Engineer: How can a small helical protein cover a patch of β-strands where greasy side chains lie among polar groups that are costly to strip of water? The target is a bacterial DUF98 domain-containing protein, and the binder has 79 residues.

Target: MLTHHHRLVSLSIVSTDLPVWSDVQAIATIYQRDQERFHLLLTEPKVAVDHEQRDQPSTQNQPSTPRLLWLEMSPYRITMTMQGDGKLSYRHHWERGVYGISRYWLQGGQAGLGSQLQLRNFTRRLNLDGKTLPERLHLEYELWSDKIQLGSYVLNLDIQAD

Starting binder: QDDDEEEAELVALLFEAMEDPSRGGPSPDERRILATLLRLLVLFAQGMISFEEFIFLIREVIREYIRERRRRRRRRRRR

Backbone model:
């Protein structure tokens, strides 16, 4: 029988060179693939889903689909996939101390045109801590387009121990 | 509808800034602007800014670029 765990998690991504950040708190499902590999699935509230916090009763409209976030975690590699409402998706492959690939998929406003943007990342630090299940992921990475740095970021995932 | 037209206008401005054939490729200023726009896209994709903030900032970057081009053209024509 496969073991699934439900835990409250906090996920933050902070830019180190601009005063912007993302912070999400949600219940995640965690399961262990083997001794060192774990998968985490959470539903991330869509931050820019509602362009207007309208004074009118906007609850008459169907709520937007939340973003799904899937992390595959090990002490040496992290894969994070975000699946949006079909307009935006991304996948990061981080491996400690090396360059990796970050892909973004965009569905443009023009019909039938999809765009794929491939960036490089560099993982400065990757720490996955915990006893039986992971309890904390700390990730420091840069994003690059060719030779131009598109910022650096700190990702922290805190998983409530139960 | 109106968001689609604004998005198309922004895309057209980006192409115009990058595809000026009289220059033979993007200038250092054009590369800087493209990098800034890509960074804004990353911030939006990672949930660090809202869609409204993203659109606003994209427009501000493009407007400032157009303003700078106009100032350079005026300086070159003065004595």
């Amino acid at each position: 029988m496969l073991t699934h765990h439900h835990r409250l998690v906090s996920l933050s991504i902070v830019s180190t060179d601009l005063p912007v950040w993302s912070d999400v708190q949600a219940i995640a499902t965690i399961y262990q693939r083997d001794q060192e590999r774990f998968h985490l699935l959470l539903t991330e509230p869509k931050v820019a889903v509602d362009h207007e916090q309208r004074d009118q009763p906007s609850t008459q409209n169907q709520p937007s689909t939340p973003r799904l976030l899937w992390l595959e975690m090990s002490p040496y590699r992290i894969t994070m996939t975000m699946q949006g409402d079909g307009k935006l998706s991304y996948r990061h492959h981080w491996e400690r101390g090396v360059y990796g690939i970050s892909r973004y998929w965009l569905q443009g406003g023009q019909a039938g045109l999809g765009s794929q943007l491939q960036l490089r990342n560099f993982t400065r630090r990757l720490n996955l801590d915990g006893k039986t299940l992971p309890e904390r992921l700390h990730l420091e990475y840069e994003l690059w387009s060719d030779k131009i740095q598109l910022g650096s970021y700190v990702l922290n995932l805190d998983i409530q121990a139960d | 509808q109106d968001d689609d037209e604004e998005e198309a206008e922004l895309v057209a401005l980006l192409f115009e800034a990058m595809e000026d054939p009289s220059r033979g490729g993007p200038s250092p200023d054009e590369r800087r602007i493209l990098a800034t726009l890509l960074r804004l896209l990353v911030l939006f994709a990672q949930g660090m800014i809202s869609f409204e903030e993203f659109i606003f900032l994209i427009r501000e970057v493009i407007r400032e670029y157009i303003r700078e081009r106009r100032r350079r053209r005026r300086r070159r024509r003065r004595r």

Analyst: Initially the binder uses helix 2 and the following loop. The structures are modeled, so every effect on binding is a prediction, not a measurement.

Engineer: Each round mutates the baseline, the best binder so far. What does P21I do?

Analyst: Predicted affinity is higher, making this the baseline. Neither side chain has steady target contact, though removing proline may let helix 1 settle differently. Binder Val11 and Phe15 gain packing against target Leu106, and binder Leu41 against target Leu117, while contacts with target Ile148 and Tyr153 recede.

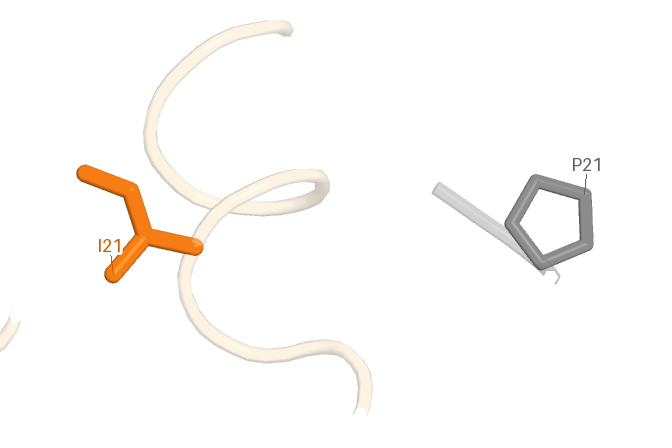
P21I, with the old binder overlaid on the new pose; old side chains are gray, new ones orange, and target residues, when close enough to draw, blue. Only one of the repeated predictions is pictured each time, with dashes for its possible hydrogen bonds; the text follows the consensus of the predictions, so the two can differ.

Engineer: And R39L?

Analyst: The score is essentially unchanged, so Arg39 stays. Leucine at this helix 2 position still meets target Leu150 but cannot form the salt bridge to target Asp17, suggesting that the bridge adds little overall.

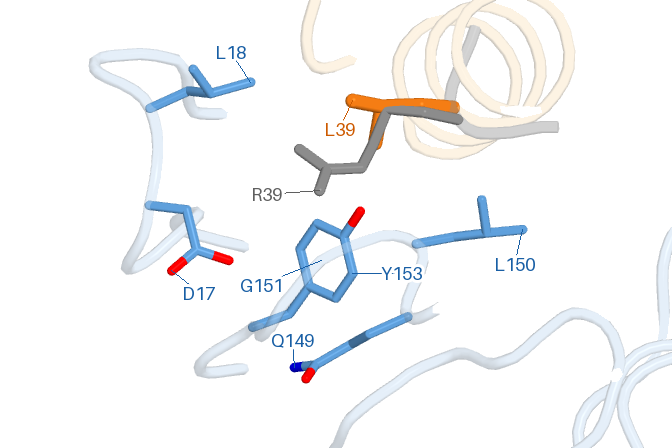
R39L beside target Asp17, Leu18 and Leu150.

Engineer: What about F51L, in helix 3?

Analyst: It ties with the baseline and is not kept. The smaller leucine gives up the ring's contact with target Lys87, apparently at little cost.

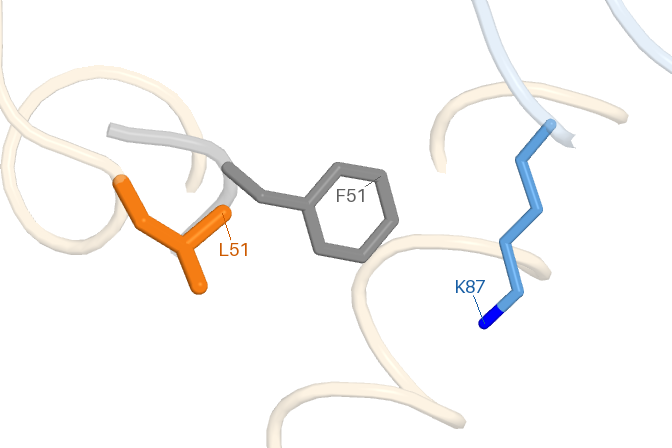
F51L with target Lys87.

Engineer: And F51Y?

Analyst: Predicted affinity again holds level, and the baseline stands. Tyrosine retains a ring but only grazes target Lys87, another sign that this contact is dispensable.

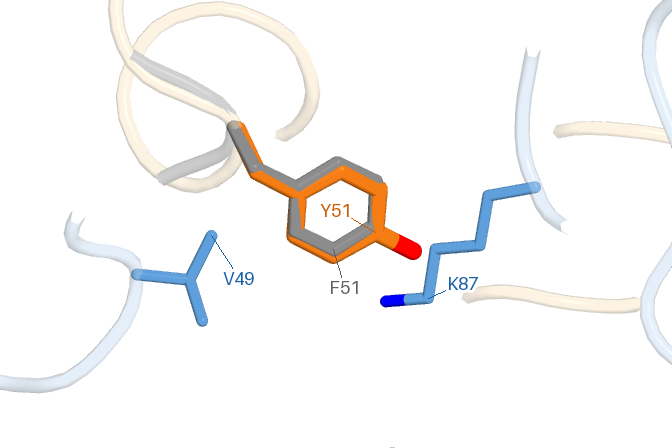
F51Y with target Val49 and Lys87.

Engineer: How do L43M and I49L fare together?

Analyst: They score about the same as the baseline, and neither is retained. In helix 2, flexible Met43 rests against target Leu18 and Val20, which leucine only brushed. Binder loop residue 49 skims target Val20 either way. Contacts lost elsewhere, with target Leu106, Leu117 and Ser22, may offset any gain.

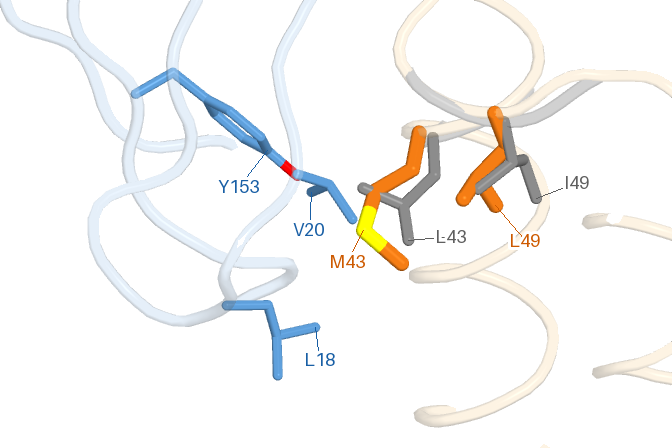
L43M and I49L near target Leu18, Val20 and Tyr153.

Engineer: What happens with Q46V and G47K?

Analyst: Predicted affinity is far lower, so both are discarded. At the end of helix 2, Val46 keeps the backbone hydrogen bond to target Ser22 and meets target Ile13, but loses glutamine's bond to target Tyr141. Replacing a loop glycine that made only glancing contacts, Lys47 pairs with target Glu44 yet presses against the target's positive Arg67. Lost hydrogen bonding or charge repulsion could be responsible.

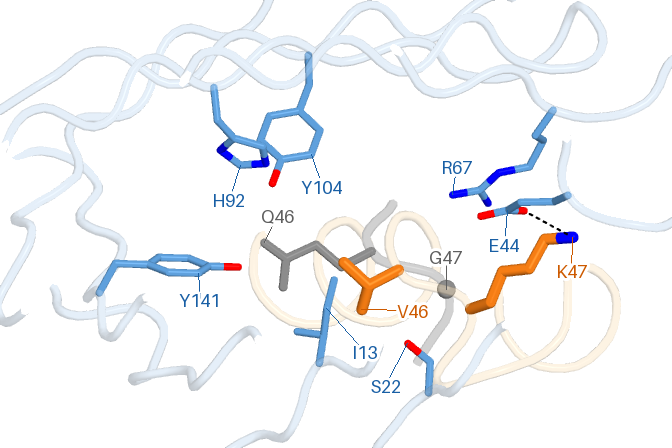
Q46V and G47K among target Ile13, Ser22, Glu44, Arg67 and Tyr141.

Engineer: And L43Y with F51N?

Analyst: This pair is superior by the score and becomes the baseline. Binder Tyr43 lies against target Leu18, Val20 and Tyr153, which leucine scarcely reached. Binder Asn51 lacks phenylalanine's contact with target Lys87, which now forms a salt bridge with binder Asp4. The broad ring plausibly covers the hydrophobic patch better, but neither mutation is tested alone.

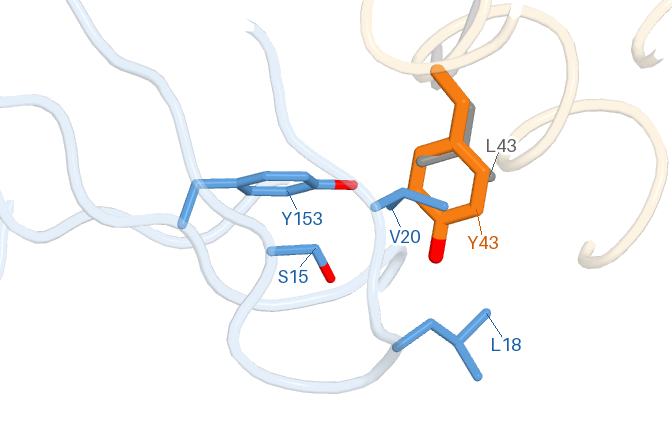
L43Y beside target Leu18, Val20 and Tyr153.

Engineer: What of Q46W with M48N?

Analyst: It is far inferior by the score and is dropped. The binder cannot be placed reliably, so the new contacts are unknown. In the baseline, Gln46 hydrogen-bonds to target His92, Tyr104 and Tyr141, while binder Met48 nestles among target Ile13, Val20, Trp21 and Tyr153. Tryptophan may be too bulky, or asparagine too short and polar.

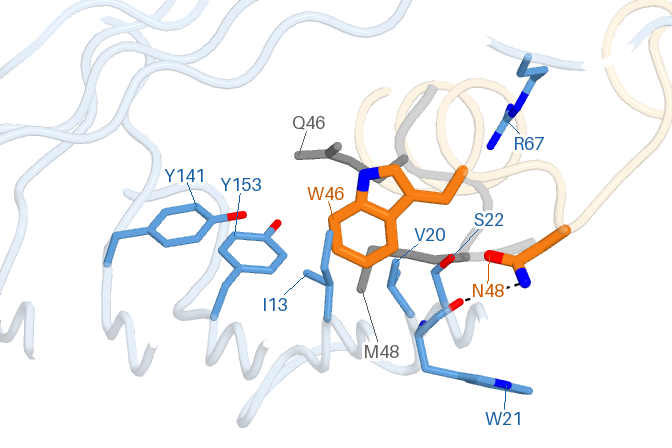
Q46W and M48N with target Ile13, Val20, Trp21, Tyr141 and Tyr153.

Engineer: How does V11I do?

Analyst: Predicted affinity hardly moves, so Val11 remains in helix 1. Isoleucine keeps the contact with target Leu106 and extends to target Gly108, with no evident benefit.

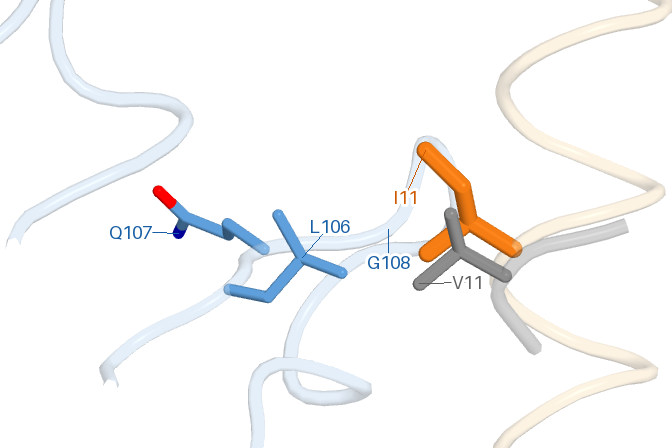
V11I near target Leu106 and Gly108.

Engineer: And A12L with L41R?

Analyst: The result is inferior by the score, leaving the baseline in place. Binder position 12, in helix 1, stays marginal to the interface. In helix 2, Arg41 trades leucine's packing against target Leu106 for contact with target Leu117 and a hydrogen bond to the backbone of target Ser115. Placing a charge among leucines may cost more than that bond repays.

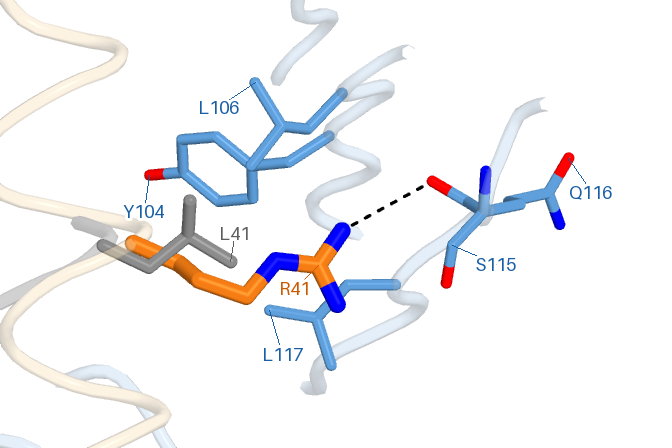
L41R among target Leu106, Ser115 and Leu117.

Engineer: What do Y43A and Q46D give?

Analyst: Much lower predicted affinity, and neither carries forward. Alanine abandons tyrosine's packing against target Leu18, Val20 and Tyr153. Aspartate keeps the backbone bond to target Ser22 but loses the bonds to target His92, Tyr104 and Tyr141. Uncovering the hydrophobic patch and burying an unpaired charge could both contribute.

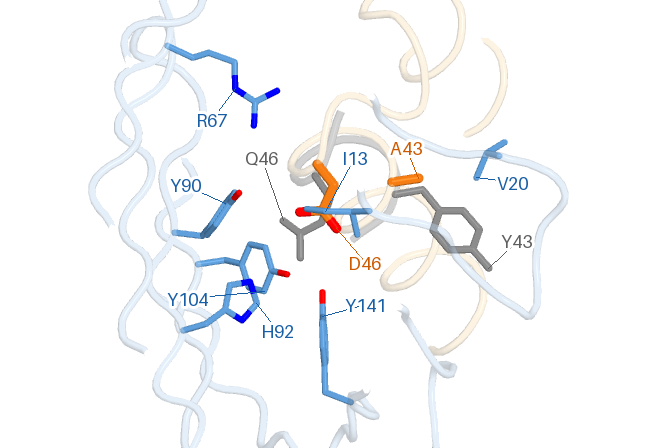
Y43A and Q46D with target Val20, His92, Tyr104 and Tyr141.

Engineer: And E7D with V42F?

Analyst: By the score this is far inferior, so the baseline holds. Shortening binder Glu7 in helix 1 removes only a faint contact with target Lys87. In helix 2, Val42 fits against target Tyr104, Leu143 and Tyr153, whereas phenylalanine meets target Tyr141 in place of Tyr104. Binder Gln46 also loses its bond to target Tyr104, and binder Val11 leaves target Leu106. The larger ring may be crowding the interface.

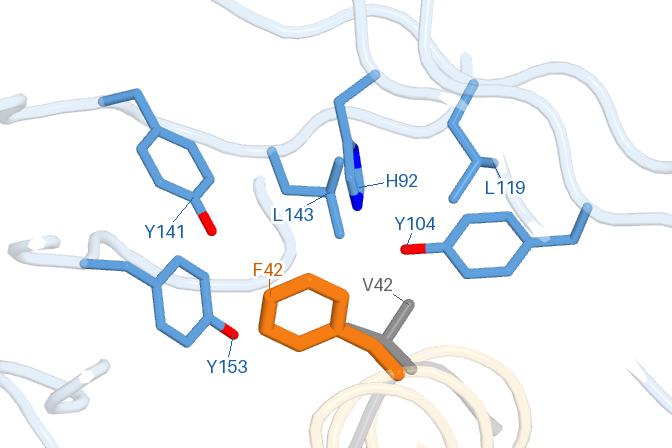
V42F among target Tyr104, Tyr141, Leu143 and Tyr153.

Engineer: What about L38I with Q46H?

Analyst: Predicted affinity is higher, and both join the baseline. In helix 2, Ile38 retains target Leu117 and Leu150 and adds Leu119. Binder His46 keeps the bonds to target Ser22, His92 and Tyr104, and bonds to target Tyr90 instead of Tyr141. It also packs against target Ile13, Tyr90, His92 and Tyr104, so a compact polar ring may suit this aromatic pocket. Binder Phe15 gains contacts too, although the salt bridge from binder Asp4 disappears. The credit cannot be divided between the mutations.

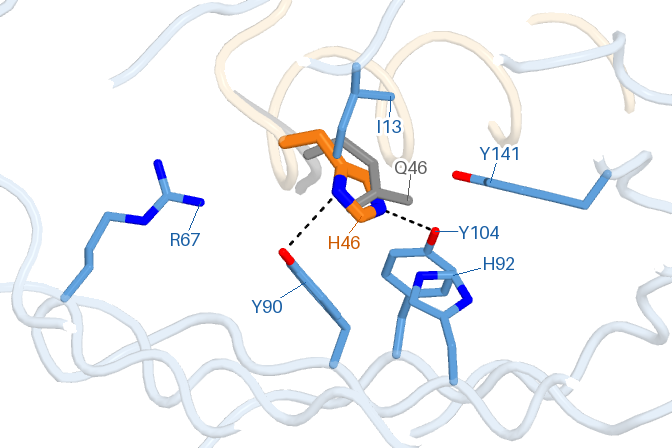
Q46H among target Ile13, Tyr90, His92 and Tyr104.

Engineer: How does S50N fare?

Analyst: It is inferior by the score, so Ser50 stays. Neither residue holds a target contact from this loop, but binder Phe15 and Leu41 both lose packing against target Leu88. An altered loop shape might shift the helices.

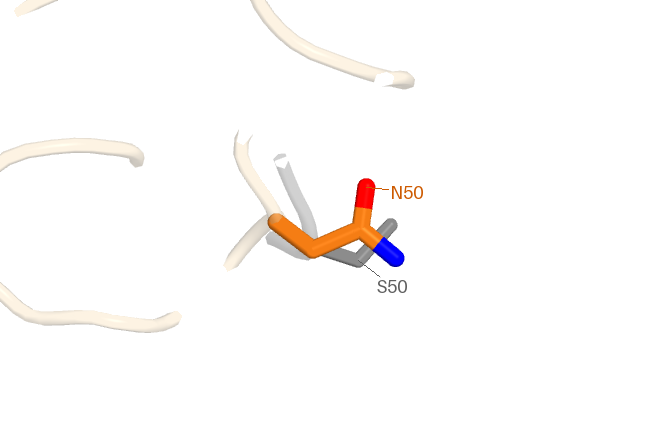
S50N, with no target residue near enough to draw.

Engineer: And T36K with L57M?

Analyst: Predicted affinity is lower, and both are set aside. These positions, in helices 2 and 3, lack steady target contact before and after, so the contacts do not explain the result.

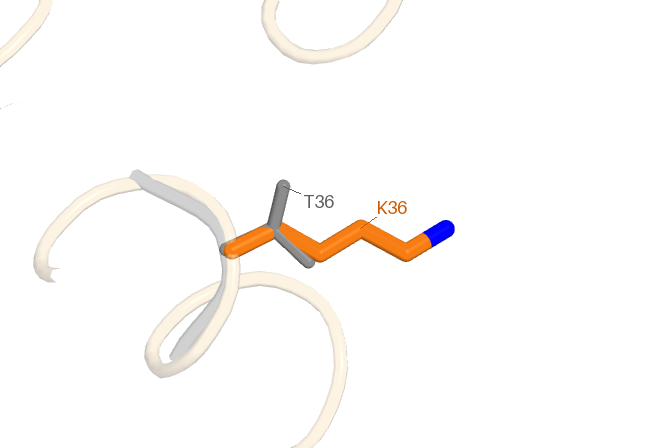
T36K, with no target residue within drawing range.

Engineer: Which design is best overall?

Analyst: The one carrying P21I, L38I, L43Y, Q46H and F51N, which is far superior to the start by the score and has a confidently predicted interface.

Final binder: QDDDEEEAELVALLFEAMEDISRGGPSPDERRILATLIRLLVYFAHGMISNEEFIFLIREVIREYIRERRRRRRRRRRR

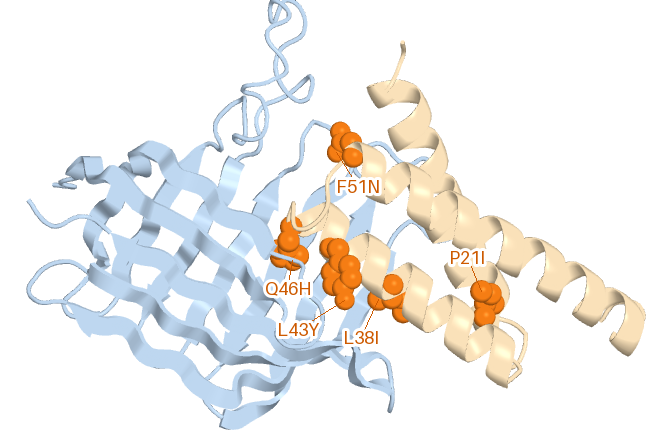
The final complex, with the target pale blue, the binder pale orange and side chains that differ from the start as orange spheres.

Engineer: What does this target want from a binder?

Analyst: The predictions favor a largely hydrophobic face around a polar anchor. In helix 2, that means an aliphatic side chain at 38 for target Leu117, Leu119 and Leu150, leucine at 41, compact valine at 42, and tyrosine at 43 over target Leu18, Val20 and Tyr153. The anchor is binder His46, which both packs and hydrogen-bonds among target Tyr90, His92 and Tyr104. Binder Met48 covers the patch around target Ile13 and Trp21, while binder Val11 and Phe15 cover target Leu106.

Binder positions 39 and 51 appear tolerant, and isoleucine is favored over proline at 21. Though the evidence comes from paired mutations, the predictions argue against bulk at 42, positive charge at 41 or 47, a short polar residue at 48, alanine at 43, and valine, aspartate or tryptophan at 46. Even positions without steady target contact, such as binder Ser50, call for care.